# Reading a nanobody interface, mutation by mutation

Our target was the DUF4625 domain-containing protein from Mariniphaga sediminis.

Target sequence: MKTKLFLLALTLTTALFFTSCNDEDEIPRPEITGFELGIDNNKTGHIGHDVHVDAKITAPGKIEKVRVVIHPEGEHESKSATFLSEEEEWKVDSIYTEFSGLKNATFHKHIDIPDYAKEGDYHFHFIVTDMEGNQASLDEELEIMHGDGHSH

Starting nanobody, numbered sequentially along the chain: QVQLVESGGGSVQAGGSLRLSCAASGSTSSIKGRGWFRQAPGKEREGVAALFPELDLTYYANSVKGRFTVSLDNAKNTVYLQMNSLKPEDTALYYCAARPGLSGYLDDPELYEYWGQGTQVTVSA

Predicted structure:
Amino acid sequence: MKTKLFLLALTLTTALFFTSCNDEDEIPRPEITGFELGIDNNKTGHIGHDVHVDAKITAPGKIEKVRVVIHPEGEHESKSATFLSEEEEWKVDSIYTEFSGLKNATFHKHIDIPDYAKEGDYHFHFIVTDMEGNQASLDEELEIMHGDGHSH
Amino acid sequence: QVQLVESGGGSVQAGGSLRLSCAASGSTSSIKGRGWFRQAPGKEREGVAALFPELDLTYYANSVKGRFTVSLDNAKNTVYLQMNSLKPEDTALYYCAARPGLSGYLDDPELYEYWGQGTQVTVSA
């Protein structure tokens, strides 16, 4: 019999177990809990300021790395924006190895939003890889706006 | 609203190769991930390989790493599974699947919304 854990923070599921070729004593997969993006988890950021990212990571197989990806919405299909724009796009693809070897970590980072970033909708991805090769990810939408009314 | 059709299953000797294909049709623009699952008799369905183009990210089960390769042909809207160095324990019904999001485990069948009919792969000793 094989036990698989899955990310319950999203689904609170009654998930059952899957069998794999390498049964028995399988190391549980990483979990991402307590996730926050932006103040009070508001999923927003302001140009010229930063956005915070908070998460608790539990990885019995020991954390190898955490990858944070931010890119404009539509980039994966790139039909409308790419053909008409030469403007520099703000993108993030950062790999954090400072938690390597830990089974539990609190991820707390502020990501600067440069003055050249365009306002609009972005995809945000948070990916945890453990040393067993297991991966868990979380994706969100992030709205980037000018900070005049909300920056104080 | 998304349909998936597998092909390319069959019988081979151990050490042989097969290539599975999964053609997608319908409203595929919402699909964030595509993967292959397998189910052997008396066993639960397990994730084999998956591809997430937005992140240039692939997933492989440990039992198939180095032997299997997943790929996507966007023009044909078709995902492939190249299976090399096949073993008798690879014998299973192989399913193509597609999912709308990336959150959670990459190989969790509960997160895959669309499924093909399955294609049988049989590997003789």

The structures here were computed rather than measured, so take every effect on binding as a prediction.

## The CDR3 and CDR2 contacts

We began in the binder's CDR3 loop with Leu102 to Arg, and the predicted verdict on binding was much worse. Leucine had rested against the target's His125 and Asp139, with its backbone hydrogen-bonded to Ser137. With arginine, no reliable pose emerged. You might expect a positive charge to suit a nearby aspartate, but this spot apparently preferred a less polar surface. The starting design remained our baseline.

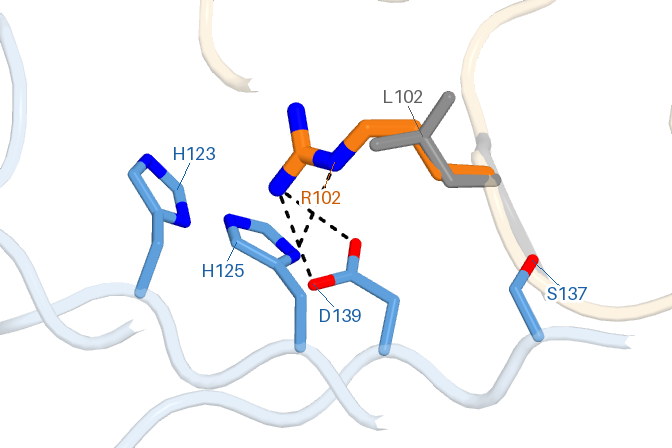
Leu102 to Arg, with the old side chain gray, the new one orange, and target His123, His125, Ser137 and Asp139 blue. Each close-up shows one of several predicted models, with close polar atoms joined by dashes; only those that persist from model to model count as bonds in the text.

The next step paired Leu55 to Phe in CDR2 with Tyr105 to Leu in CDR3, a change predicted to hurt binding badly. Leu55 had nestled against target Val69, His125 and Ile127, its backbone hydrogen-bonded to Arg67. Tyr105 had lain against target Arg29 and Ala136 and hydrogen-bonded to the backbone of Pro30. The variant could not be placed with confidence, and either mutation might have been responsible. Neither was kept.

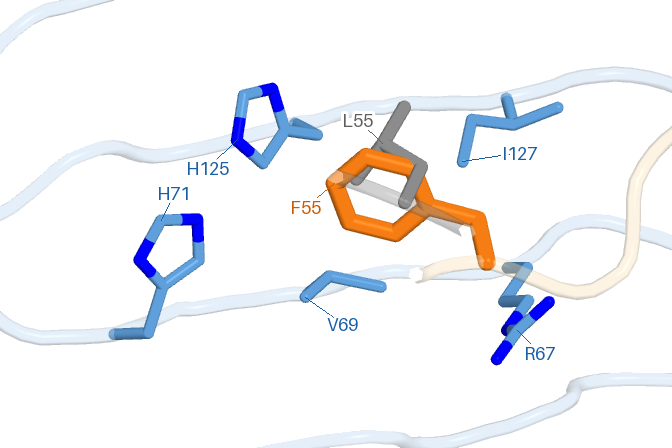
Leu55 to Phe, beside target Arg67, Val69, His71, His125 and Ile127.

With Glu113 to Asp in CDR3, the modeled complex held together about as before. The mutation shortened the side chain and preserved its charge, and neither version made lasting contact with the target. The baseline kept its glutamate.

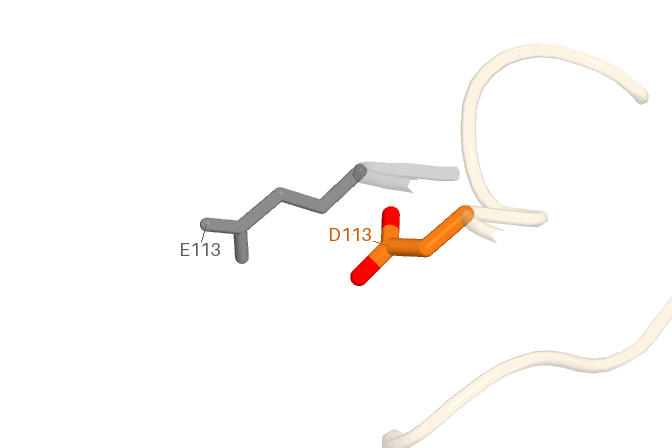
Glu113 to Asp, with no target residue near enough to draw.

For Leu57 to Ala in CDR2 together with Tyr105 to Phe, the computed verdict was far poorer binding. Leu57 had only grazed target Gln135. Phenylalanine kept the ring at 105 but lacked the hydroxyl needed to bond to target Pro30. That made the hydroxyl a reasonable suspect, though paired mutations and an uncertain pose left the question open. The baseline stood.

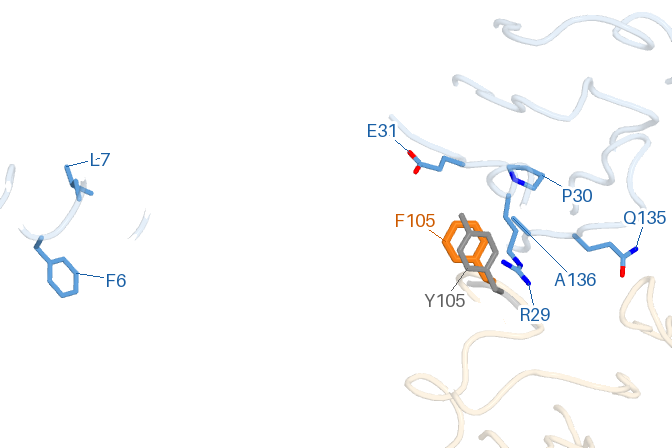
Tyr105 to Phe, near target Arg29, Pro30, Gln135 and Ala136.

The Leu55 to Lys change was predicted to hurt binding severely, and it was dropped. No dependable pose came out, but recall the leucine's neighbors on the target, Val69, His125 and Ile127. Burying a charge in that largely nonpolar patch, close to the positive Arg67, was probably costly.

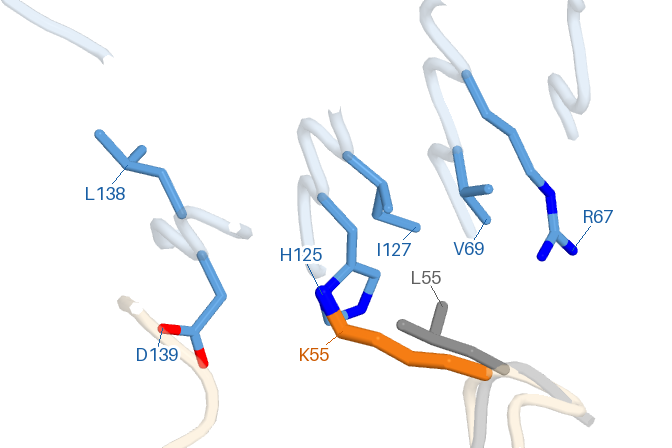
Leu55 to Lys, laid onto the earlier design's pose, with target Arg67, Val69, His125 and Ile127.

Owing to Ser103 to Gly and Gly104 to Asn in CDR3, the modeled complex weakened. Ser103 had hydrogen-bonded to the backbone of target Asp139, while Gly104 had paired backbone to backbone with target Ser137, in a strand. The variant found no convincing placement and was set aside. Losing the serine hydroxyl could have mattered, as could adding a side chain where the loop had used glycine's flexibility.

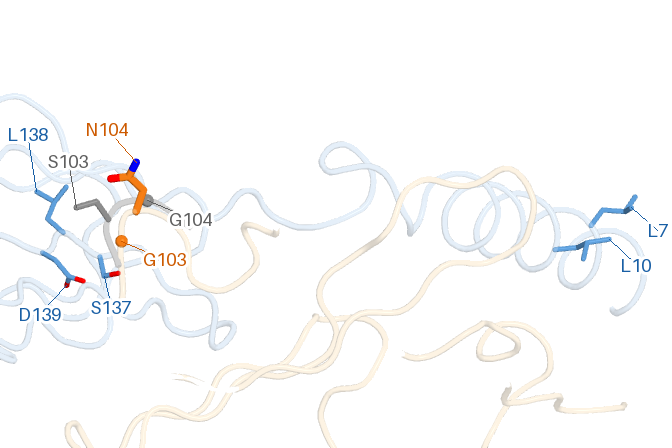
Ser103 to Gly and Gly104 to Asn, alongside target Ser137, Leu138 and Asp139.

On Glu54 to Gly in CDR2 plus Tyr105 to Ile, the verdict was a steep fall in predicted binding. Glu54 had leaned on target His71 and hydrogen-bonded to it and to His125. Glycine had no side chain to do that, and isoleucine had neither tyrosine's ring nor its hydroxyl. The pose was unresolved, the effects could not be separated, and we stayed with the starting design.

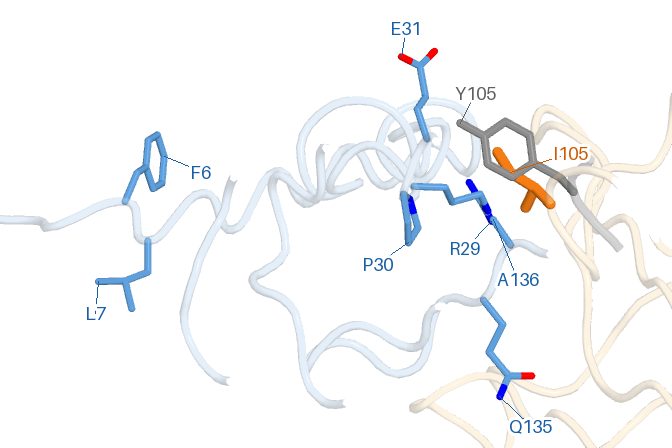
Tyr105 to Ile, near target Arg29, Pro30, Gln135 and Ala136.

## Around the target's His125 and His71

The combined CDR3 change of Leu102 to Tyr and Glu110 to Lys was predicted to help binding, and it became the baseline. Tyr102 retained the leucine's contacts with target His125, Asp139 and Ser137 and added a backbone hydrogen bond to Asp139. Position 110 had no stable partner on the target before or after. Elsewhere, binder Leu57 settled against target Ile127, while binder Glu54 let go of His71. An uncharged ring plausibly suited the spot better than arginine had, although this step did not isolate the tyrosine.

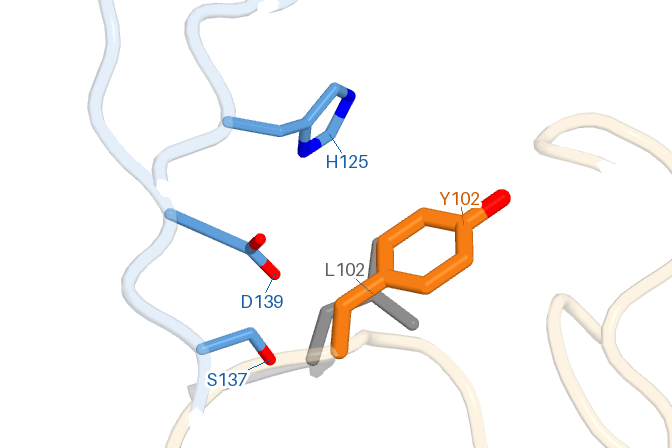
Leu102 to Tyr, with target His125, Ser137 and Asp139.

With Glu54 to Val and Leu55 to Met, the predicted complex grew weaker. Valine, like the glutamate in this baseline, made no persistent contact. Methionine reproduced the leucine's packing against target Val69 and His125 and its backbone bond to Arg67. So the contacts did not explain the loss, and neither mutation went forward.

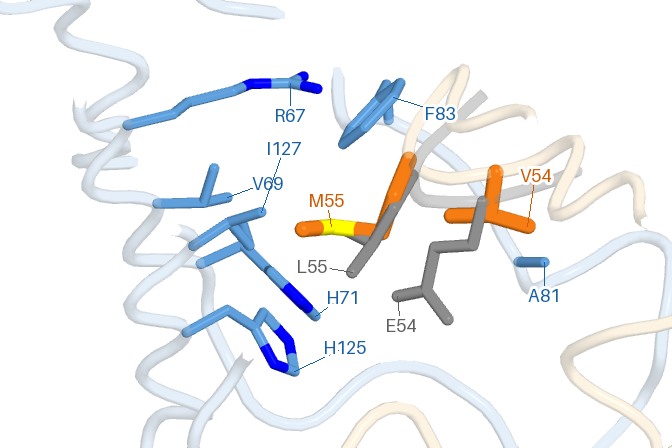
Leu55 to Met and Glu54 to Val, near target Arg67, Val69, His71 and His125.

For Glu54 to Tyr alone, the computed verdict was improved binding. Where glutamate had been disengaged, tyrosine lay against target His71, Glu75 and His76 and hydrogen-bonded to Glu75. Binder Ser103 also gained packing against target Asp139. The large ring probably supplied reach and surface that a small residue such as valine could not. Tyr54 joined the baseline.

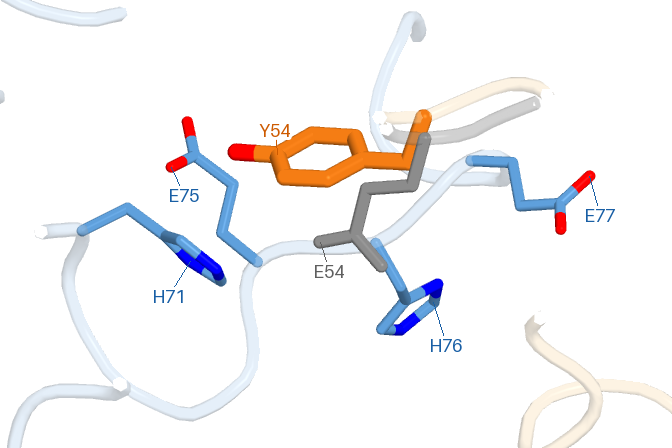
Glu54 to Tyr, with target His71, Glu75, His76 and Glu77.

## The contact loops and their flanks

The Tyr105 to His change hurt predicted binding. Histidine still touched target Arg29 and Ala136 and still bonded to the backbone of Pro30, although binder Ser103 lost its packing against Asp139. Notice that keeping the same partners was not enough. Perhaps the smaller, more polar ring covered them less well. The baseline retained tyrosine.

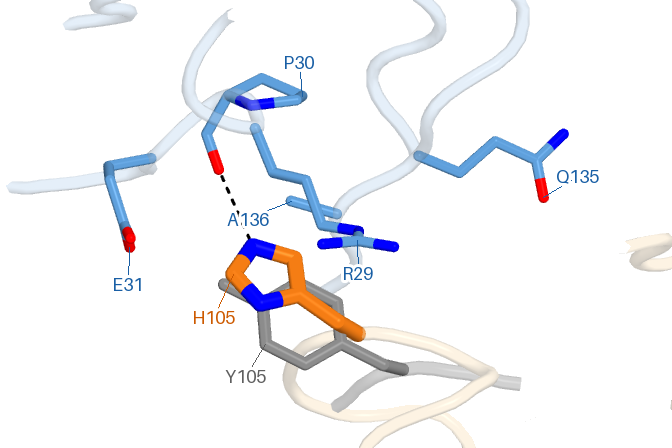
Tyr105 to His, beside target Arg29, Pro30, Glu31, Gln135 and Ala136.

Owing to Pro53 to Ile in CDR2, the modeled complex weakened sharply. Proline had no regular contact with the target, yet its replacement left no trustworthy pose. Because proline restricts the backbone, it may have held the neighboring Tyr54 and Leu55 in position. It stayed in the baseline.

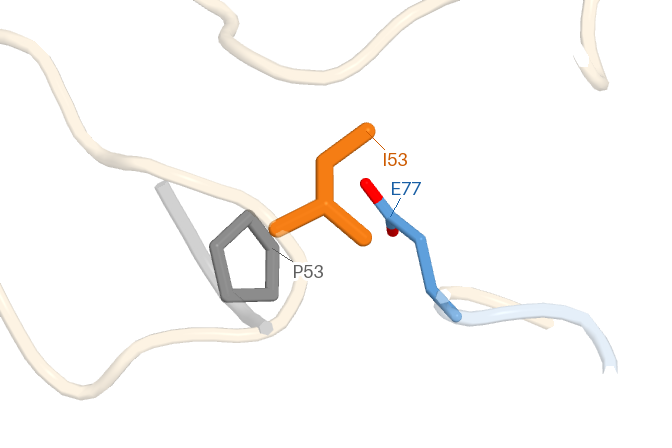
Pro53 to Ile, laid onto the earlier design's pose, with target Glu77.

For Lys32 to Ser in CDR1 with Leu111 to Glu in CDR3, the predicted verdict was better binding, and both were carried forward. Lys32 had only brushed target His76 and Glu77, and serine made no sustained contact. Nor did either residue at 111. Binder Tyr105, however, gained packing against target Gln135. An indirect adjustment of the loops was possible, but neither mutation could take the credit alone.

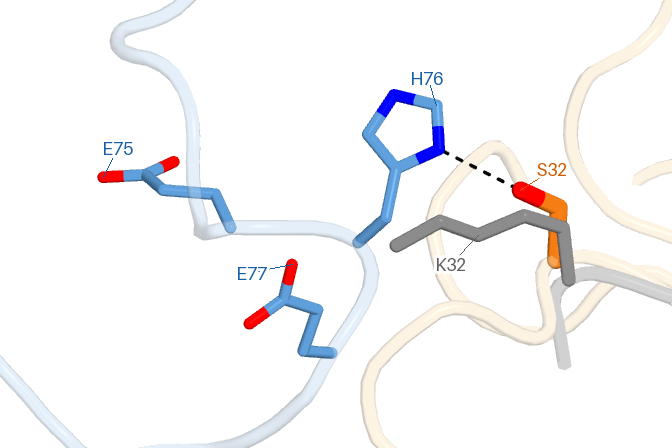
Lys32 to Ser, near target Glu75, His76 and Glu77.

The joint change of Tyr54 to Asn and Ser103 to His was roughly neutral for predicted binding. In this baseline Tyr54 rested only on target His71, and asparagine gave that up. His103 packed against target Leu138 and Asp139 and preserved the hydrogen bonds involving backbone, but lost serine's bond to the Asp139 side chain. Binder Tyr102 also lost its packing there. Gains and losses may have canceled, and the baseline was unchanged.

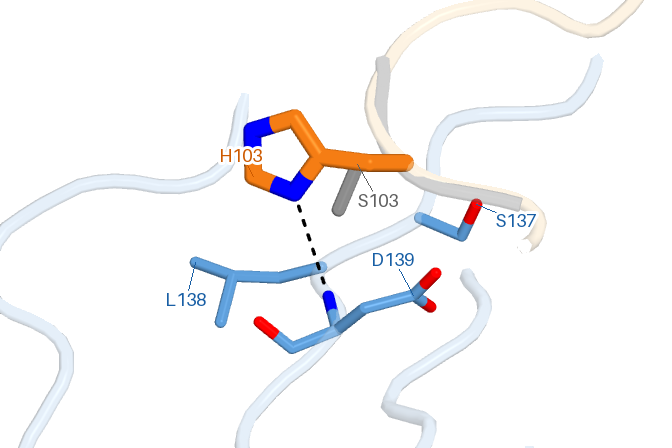
Ser103 to His, alongside target Ser137, Leu138 and Asp139.

With Ile31 to Pro in CDR1 and Leu55 to Ile, the computed complex became far weaker. Position 31 had no firm target contact in either form. Ile55 kept the leucine's contacts and added target His71, but the pose moved. Binder Asn62 gained a hydrogen bond to the backbone of target Glu132, while Ser103 lost one to Asp139 and Tyr105 slipped off Gln135. Either proline's rigidity or isoleucine's branching near the backbone could have disturbed the fit. Both were discarded.

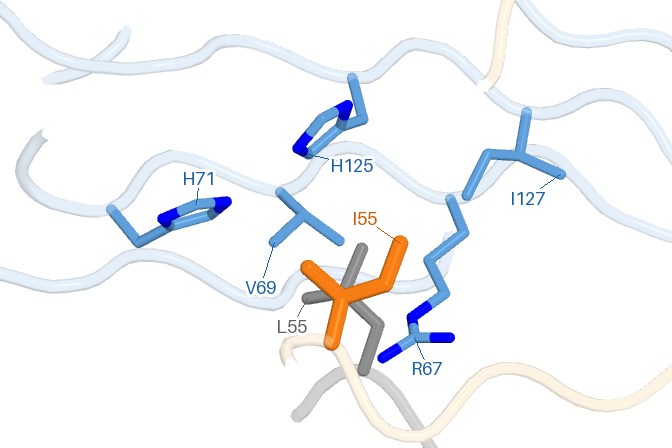
Leu55 to Ile, with target Arg67, Val69, His71, His125 and Ile127.

## The interface as a whole

The best design carried Lys32 to Ser, Glu54 to Tyr, Leu102 to Tyr, Glu110 to Lys and Leu111 to Glu. It was predicted to bind far better than the start, with a confidently modeled interface.

Final sequence: QVQLVESGGGSVQAGGSLRLSCAASGSTSSISGRGWFRQAPGKEREGVAALFPYLDLTYYANSVKGRFTVSLDNAKNTVYLQMNSLKPEDTALYYCAARPGYSGYLDDPKEYEYWGQGTQVTVSA

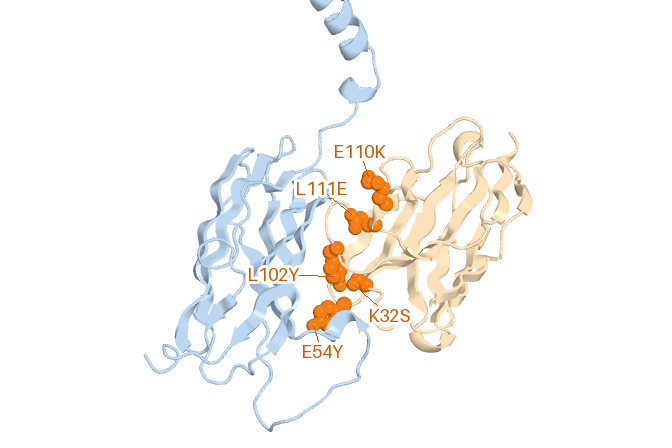
The whole final complex, with the target pale blue, the binder pale orange, and side chains that differ from the start as orange spheres.

So what did this target want? The predictions favored a CDR3 hydrogen-bonded along the target strand from Ser137 to Asp139. That meant an uncharged packing residue at binder position 102, with tyrosine in the best design, then a hydrogen-bonding serine, or possibly histidine, at 103, and glycine at 104. They favored tyrosine at 105, against target Arg29, Gln135 and Ala136 and bonded to Pro30. Binder Asp107 formed a salt bridge with Arg29, though it was never varied.

In CDR2, the predictions favored proline at 53, tyrosine at 54 against target His71, and leucine at 55 against Val69 and His125. They argued against a positive charge at 55 or 102, and against replacing Pro53 or Tyr105. Even conservative swaps at 55 appeared only in designs predicted to bind worse, although each came with another mutation.